The binder covers a largely hydrophobic surface of an ABM domain-containing protein from Mariluticola halotolerans, where a helical stretch lies beside β-strands and a loop. It is a minibinder of 67 residues in three helices. All structures and outcomes here are predictions, with no affinity measurements behind them.

Target sequence: MMSNLRAAVATLFFALPSTGFAQDGTILVIASHPVIDYEQWRTVYDGFADEQRAGGVLEEEVLRDIENPNMVYVLHRFTDVAAANAYFASPVLQAGMKDAGVAGPPTIAIVRSAD

Starting binder: MEKMSKEELEEKLSRLLKEIEELEKSGSPGAKEALEEVQEEWLKYYEALREEFGVKVAIAFAYSFFQ

Backbone model:
């Protein structure tokens, strides 16, 4: 009695390495802080657009809290944490931002996609 | 370099940033070379802060100059 000739089905799957889907390995730096005057702060912030691109910022976004529009959330995406550190390690950036009108200490989150 | 406390590093960075700001205003003949030296020194202490206390501490400090 010969009943078991169906043992193996060839795997047709092309072999993507588990790392072949780049995880969104980019990281996002979320800075939140109050500002004295949003328009003044935004004017200074916008003046650094070229520095952001040259400094490795992959994308940026400015968000305002819906209940307190002088509380801003600034998103900066970088390739990795080392790139983020290199961007913020800039005395030129620090000196240029001093008059932007941040009104309190920042909270910093450095995050990646959960998936 | 790696033996300074967090507070000592932060105080040094703040003082160097003030020097940078003054040199940027100066326009005197030697200011460009002095500025480059102070900027390089600032970066050295910033990297020490990051190395000893972590990148979130360093980035938060960088933002704190806006007050």
């Amino acid at each position: 009695m010969m009943s078991n000739l169906r043992a193996a089905v060839a795997t047709l799957f092309f072999a993507l390495p588990s790392t072949g889907f780049a995880q969104d390995g980019t990281i996002l730096v979320i800075a939140s802080h109050p500002v004295i005057d949003y328009e003044q702060w935004r004017t200074v912030y916008d003046g650094f657009a070229d520095e952001q691109r040259a400094g490795g910022v992959l994308e940026e976004e400015v968000l305002r809290d819906i209940e307190n529009p002088n509380m801003v959330y600034v998103l900066h995406r970088f390739t990795d944490v080392a790139a983020a550190n290199a961007y913020f390690a800039s005395p030129v950036l620090q000196a240029g931002m001093k008059d932007a009108g941040v009104a309190g200490p920042p909270t910093i989150a450095i995050v990646r996609s959960a998936d | 370099m790696e033996k300074m406390s967090k507070e000592e590093l932060e105080e040094k960075l703040s003082r160097l940033l003030k020097e940078i700001e003054e040199l940027e205003k100066s326009g005197s003949p030697g200011a460009k070379e002095a500025l480059e030296e102070v900027q390089e020194e600032w970066l050295k202490y910033y990297e020490a802060l990051r190395e000893e206390f972590g990148v979130k501490v360093a980035i938060a400090f960088a933002y704190s100059f806006f007050q």

Each trial makes substitutions in the parent, the best design so far, and is compared with it. Substitutions always refer to the binder.

## Trial 1

Q: What does Y46W + F66M do, in helices 2 and 3?

A: Predicted affinity rises sharply, and this becomes the parent. Y46 rested only on target A89; the larger W46 also reaches F88 and hydrogen-bonds to N85. M66 keeps phenylalanine's contacts with target M97 and V102, while its backbone now bonds to the target's A100–V102 backbone. A flexible side chain may let the chains approach more closely, though either substitution could supply the gain.

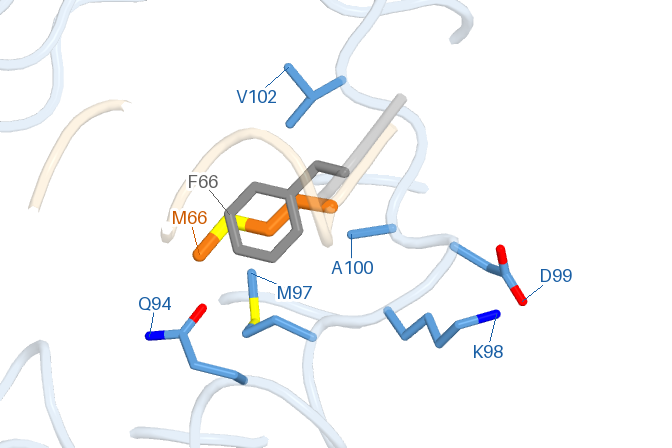
F66M near target M97, A100 and V102, with the old side chain gray, the new one orange and target residues blue. These views use one predicted model apiece and draw its polar contacts as dashes; the text goes by what most predictions agree on, which may be fewer bonds.

## Trial 2

Q: How does Y63I + F65Y, both in helix 3, compare?

A: It ranks higher and is carried forward. I63 gives up tyrosine's contacts with target A31, F88 and I108, keeps H33 and P106, and adds V102. Y65 stays against target Q94 and extends to K98, polar neighbors that plausibly suit its hydroxyl. The pair wins even though position 63 touches less of the target.

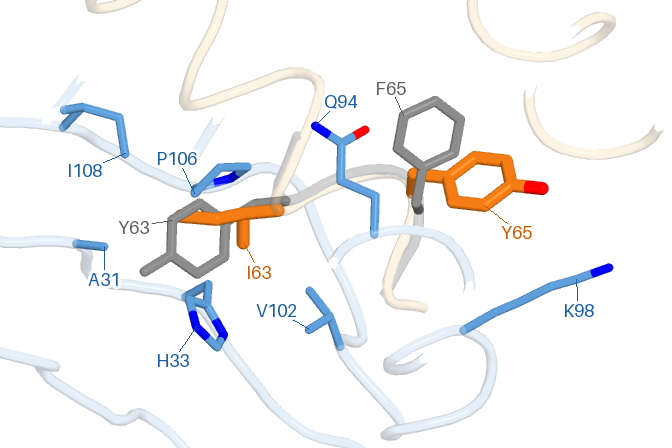
Y63I + F65Y with target H33, Q94, K98, V102 and P106.

## Trial 3

Q: What follows from M66Y + Q67N at the binder's C-terminus?

A: The pair is predicted to be strongly deleterious. M66 lay against target M97 and made backbone bonds to A100 and G101, while Q67 touched V102. Neither replacement holds a lasting contact. The rigid ring, the shorter amide or both seem to pull this end off the target loop.

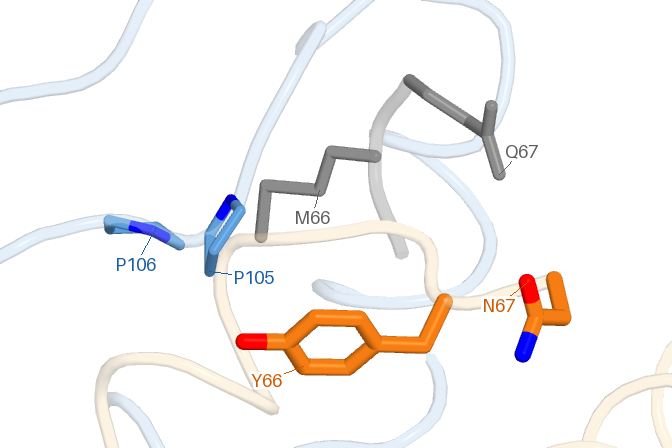
M66Y + Q67N near target P105 and P106, with the old binder laid onto the new pose.

## Trial 4

Q: What happens with L17Y + E21D in helix 1?

A: It scores far below the parent. L17 covered target P91 and Q94, but Y17 retains only Q94. D21 preserves the salt bridge to target K98 yet loses A95, and binder W46 loses its hydrogen bond to N85. Retaining the charge pair apparently cannot offset poorer packing along the target helix.

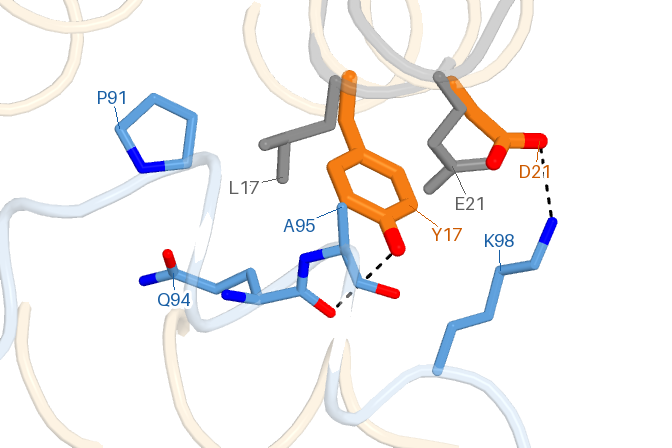
L17Y + E21D with target P91, Q94, A95 and K98.

## Trial 5

Q: How do the aromatic substitutions I59Y + I63F fare in helix 3?

A: Predicted affinity falls. Y59 keeps isoleucine's contacts with target F88 and I108, spreads to V29, A84 and I110, and hydrogen-bonds to N85. F63 trades target V102 for A31, H76, F88 and I108. Meanwhile, binder W46 loses its N85 bond and V55 leaves V81 and N85, so the rings may gain their contacts by displacing useful ones.

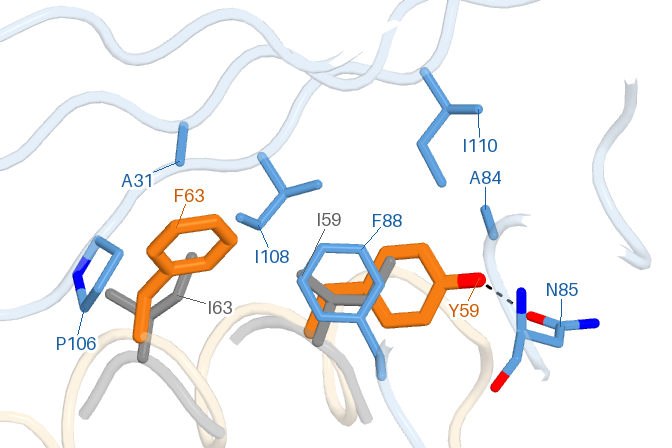
I59Y + I63F with target A31, N85, F88, P106, I108 and I110.

## Trial 6

Q: What is the effect of E21D + E24Q in helix 1?

A: The variant ranks lower. E21 touched target A95 and formed a salt bridge with K98; this time the shorter D21 only grazes A95 and lacks the bridge. Position 24 skims target V92 and A95 before and after. Both E21D variants lose ground, suggesting that glutamate's reach helps, although neither tests it alone.

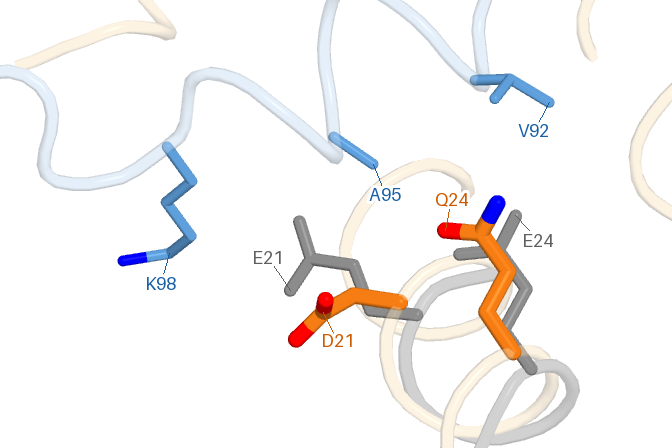
E21D + E24Q with target V92, A95 and K98.

## Trial 7

Q: Where does W42D + R50V, in helix 2, leave the design?

A: It scores above the parent and replaces it. W42 covered target A89, S90, P91 and Q94, and R50 lay against N85. The smaller D42 and V50 hardly reach the target, while binder Q67 gains a backbone hydrogen bond to K98. The contacts do not readily explain the improvement; removing bulk might let the remaining interface settle.

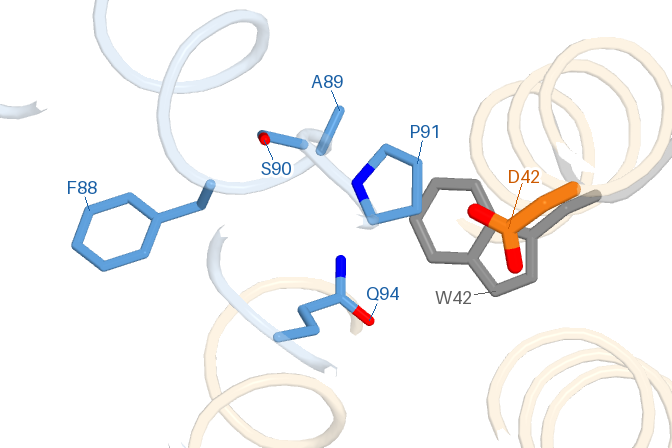
W42D beside target A89, S90, P91 and Q94.

## Trial 8

Q: What comes of D42L in helix 2 with I63Y in helix 3?

A: D42L + I63Y lowers predicted affinity steeply. L42 only brushes target A89, adding nothing over aspartate. Y63 regains target A31, F88 and I108 but loses V102. Its ring may be too bulky for this spot, or leucine may leave a hydrophobic group exposed.

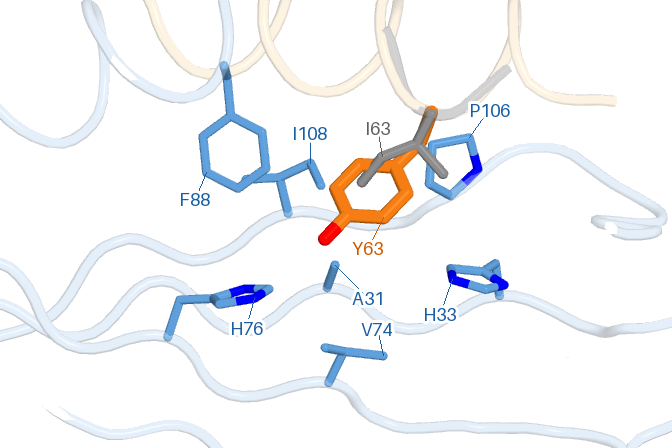
I63Y among target A31, H33, F88, P106 and I108.

## Trial 9

Q: And D42Y + I63Y at the same positions?

A: This is predicted to be deleterious, though less severely. Unlike D42, Y42 sits against target A89 and P91 and hydrogen-bonds to the A89 backbone. Y63 makes the same exchange as before, and binder M66 and Q67 lose backbone bonds to A100 and K98. Only position 42 separates this variant from the previous one, so tyrosine appears preferable to leucine there alongside Y63.

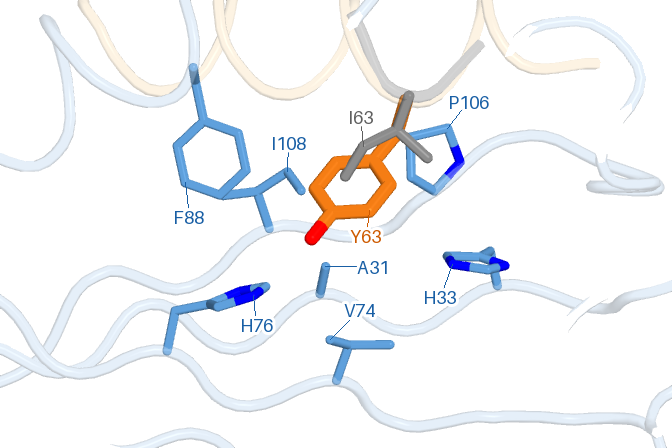
I63Y with target A31, H33, H76, F88, P106 and I108.

## Trial 10

Q: What does W46L + Q67L do, in helix 2 and at the C-terminus?

A: It ranks far lower, and no reliable binding arrangement emerges. In the parent, W46 meets target N85, F88 and A89, while Q67 touches V102 and bonds through backbone atoms to K98 and D99. Leucine lacks tryptophan's broad face and ring NH, a plausible cause, but the terminal substitution may contribute.

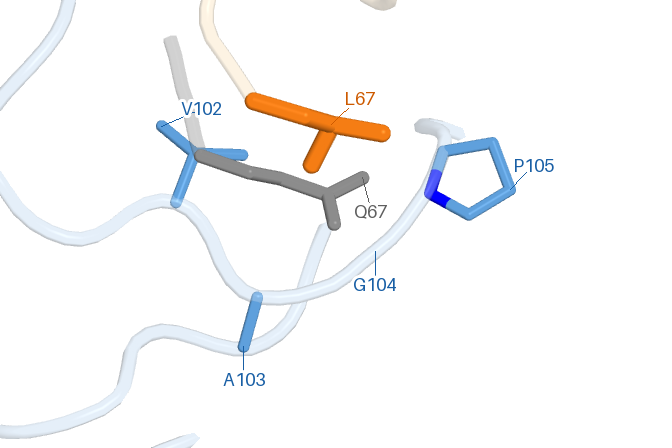
Q67L beside target V102, A103, G104 and P105.

## Trial 11

Q: How does S14T + A60T, in helices 1 and 3, perform?

A: It is predicted to be beneficial and becomes the parent. Position 14 has no persistent target contact in either form, and T60 touches target P106 as alanine did. Binder V55 recovers V81, while I63 loses V102 and M66 loses backbone bonds. Threonine may fit more snugly against the proline, but the contacts leave the gain unexplained.

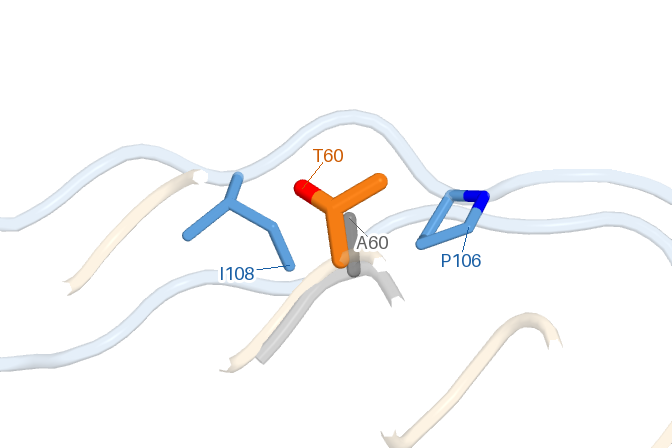
A60T next to target P106 and I108.

## Trial 12

Q: What results from the charged substitutions A62K + S64D in helix 3?

A: Predicted affinity falls markedly. A62 rested on target Q94, whereas K62 hydrogen-bonds to the backbone of F88, A89 and S90. D64 presses against target P106, which serine only skimmed. Binder I63, M66 and Q67 lose H33, V102 and G104, respectively. Burying charge probably costs more than the new bonds repay.

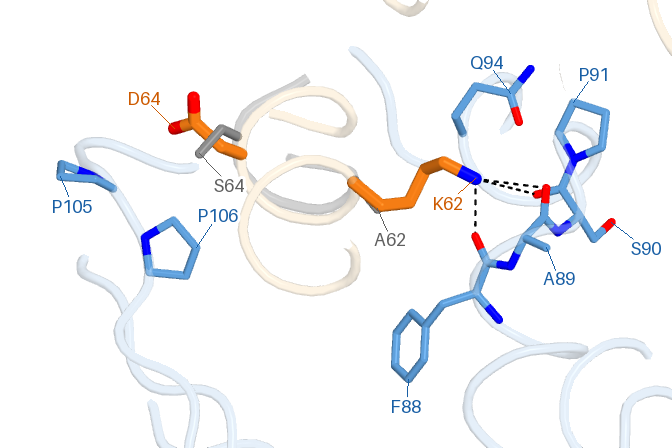
A62K + S64D with target F88, A89, S90, Q94 and P106.

## Trial 13

Q: How does E21M + V50W, in helices 1 and 2, compare?

A: The pair scores far below the parent. M21 loses glutamate's contact with target A95 and only grazes K98, with no charge to attract it. W50 covers target V81, A82 and N85, where valine scarcely reached N85. The lost charge or the added bulk could be responsible.

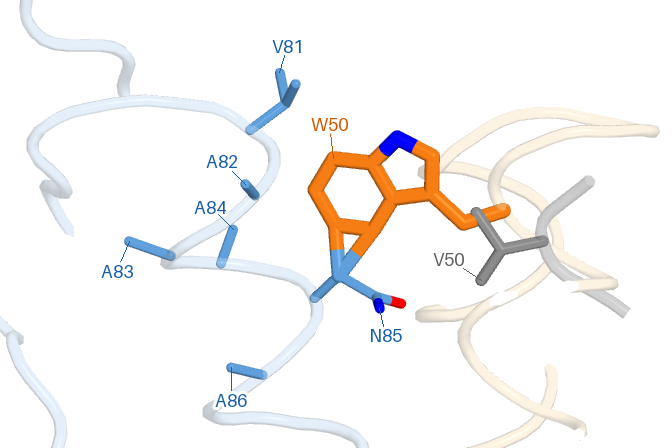
V50W beside target V81, A82 and N85.

## Trial 14

Q: What happens when W46Y + I63Y restores starting residues in helices 2 and 3?

A: The reversal is predicted to be highly deleterious. Y46 still hydrogen-bonds to target N85 and touches A89, but loses F88. Y63 adds target A31, F88, I108 and a hydrogen bond to H76, while binder T60 and M66 lose P106 and V102. Every trial introducing a ring at 63 has fared worse, suggesting crowding, though always with another substitution present.

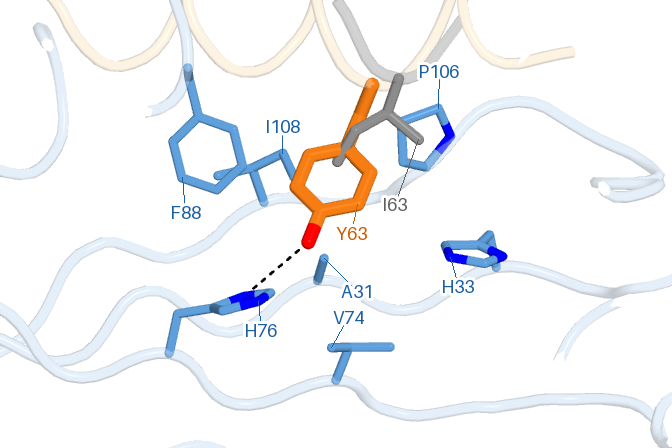
I63Y near target A31, H33, H76, F88, P106 and I108.

## Trial 15

Q: What is the effect of V55S + T60S in helix 3?

A: It is predicted to be roughly neutral, so the parent stays. S55 exchanges valine's packing against target V81 and N85 for a hydrogen bond to N85, and binder W46 shifts its own bond to that residue's backbone. S60 only brushes P106, which threonine touched firmly. The polar gain may balance the lost packing.

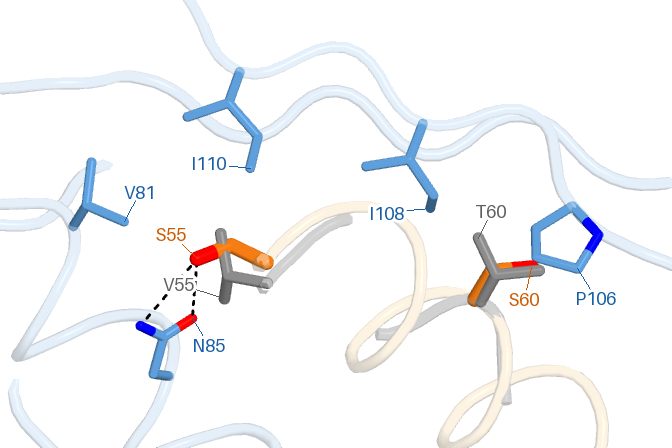
V55S + T60S with target V81, N85, P106 and I108.

## Trial 16

Q: What comes of I59K + A62V in helix 3?

A: It ranks far lower, with no dependable model of the complex. The parent's I59 lies against target F88 and I108, and A62 against Q94. Lysine would put a charge on a hydrophobic patch, while branched valine could crowd alanine's space. Either might disrupt docking.

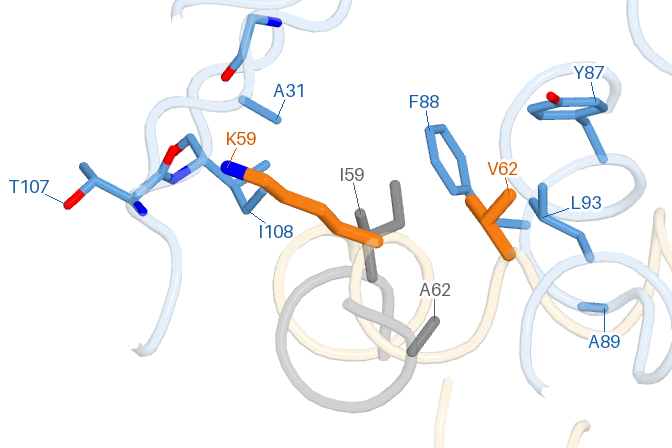
I59K + A62V near target A31, F88, L93 and I108, with the variant laid onto the earlier design's pose.

## The best design

The design from trial 11 is best overall, ranking far above the start with a confidently predicted interface. It carries S14T + W42D + Y46W + R50V + A60T + Y63I + F65Y + F66M.

Final binder: MEKMSKEELEEKLTRLLKEIEELEKSGSPGAKEALEEVQEEDLKYWEALVEEFGVKVAITFAISYMQ

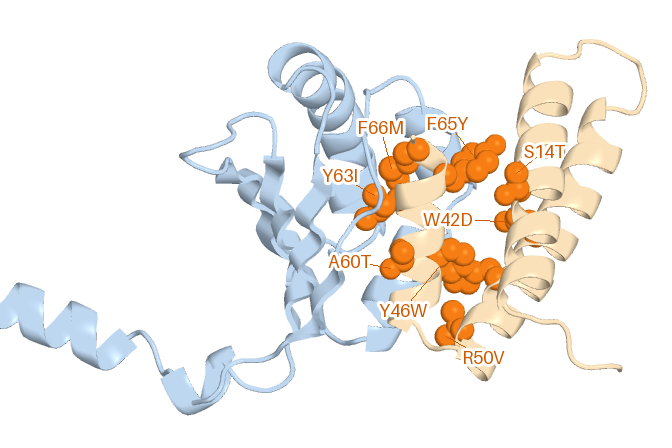
The whole final complex, with the target pale blue, the binder pale orange and side chains that differ from the start as orange spheres.

## What this target wants

The predictions favor a core of moderately sized hydrophobic side chains on binder helix 3: I59 against target F88 and I108, I63 against H33 and P106, and flexible M66 against L93, M97 and V102. Small A62 and aromatic Y65 meet target Q94, with Y65 reaching K98, and Q67 follows the loop at V102 and G104. Binder positions 55 and 60 accept valine and threonine, or serine at both.

On helix 2, the models favor tryptophan at 46, which combines packing on target F88 and A89 with a hydrogen bond to N85, and the modestly sized pair D42 and V50. On helix 1, binder L17 and I20 cover target P91, and glutamate is preferred at 21, beside A95.

The predictions argue against rings at binder positions 17, 59, 63 and 66, charges at 59, 62 and 64, bulk at 50 and a smaller residue at 46. Because substitutions came in pairs, these individual preferences remain inferences. Throughout, extra contacts are no guarantee of higher predicted affinity, especially when neighboring ones are lost.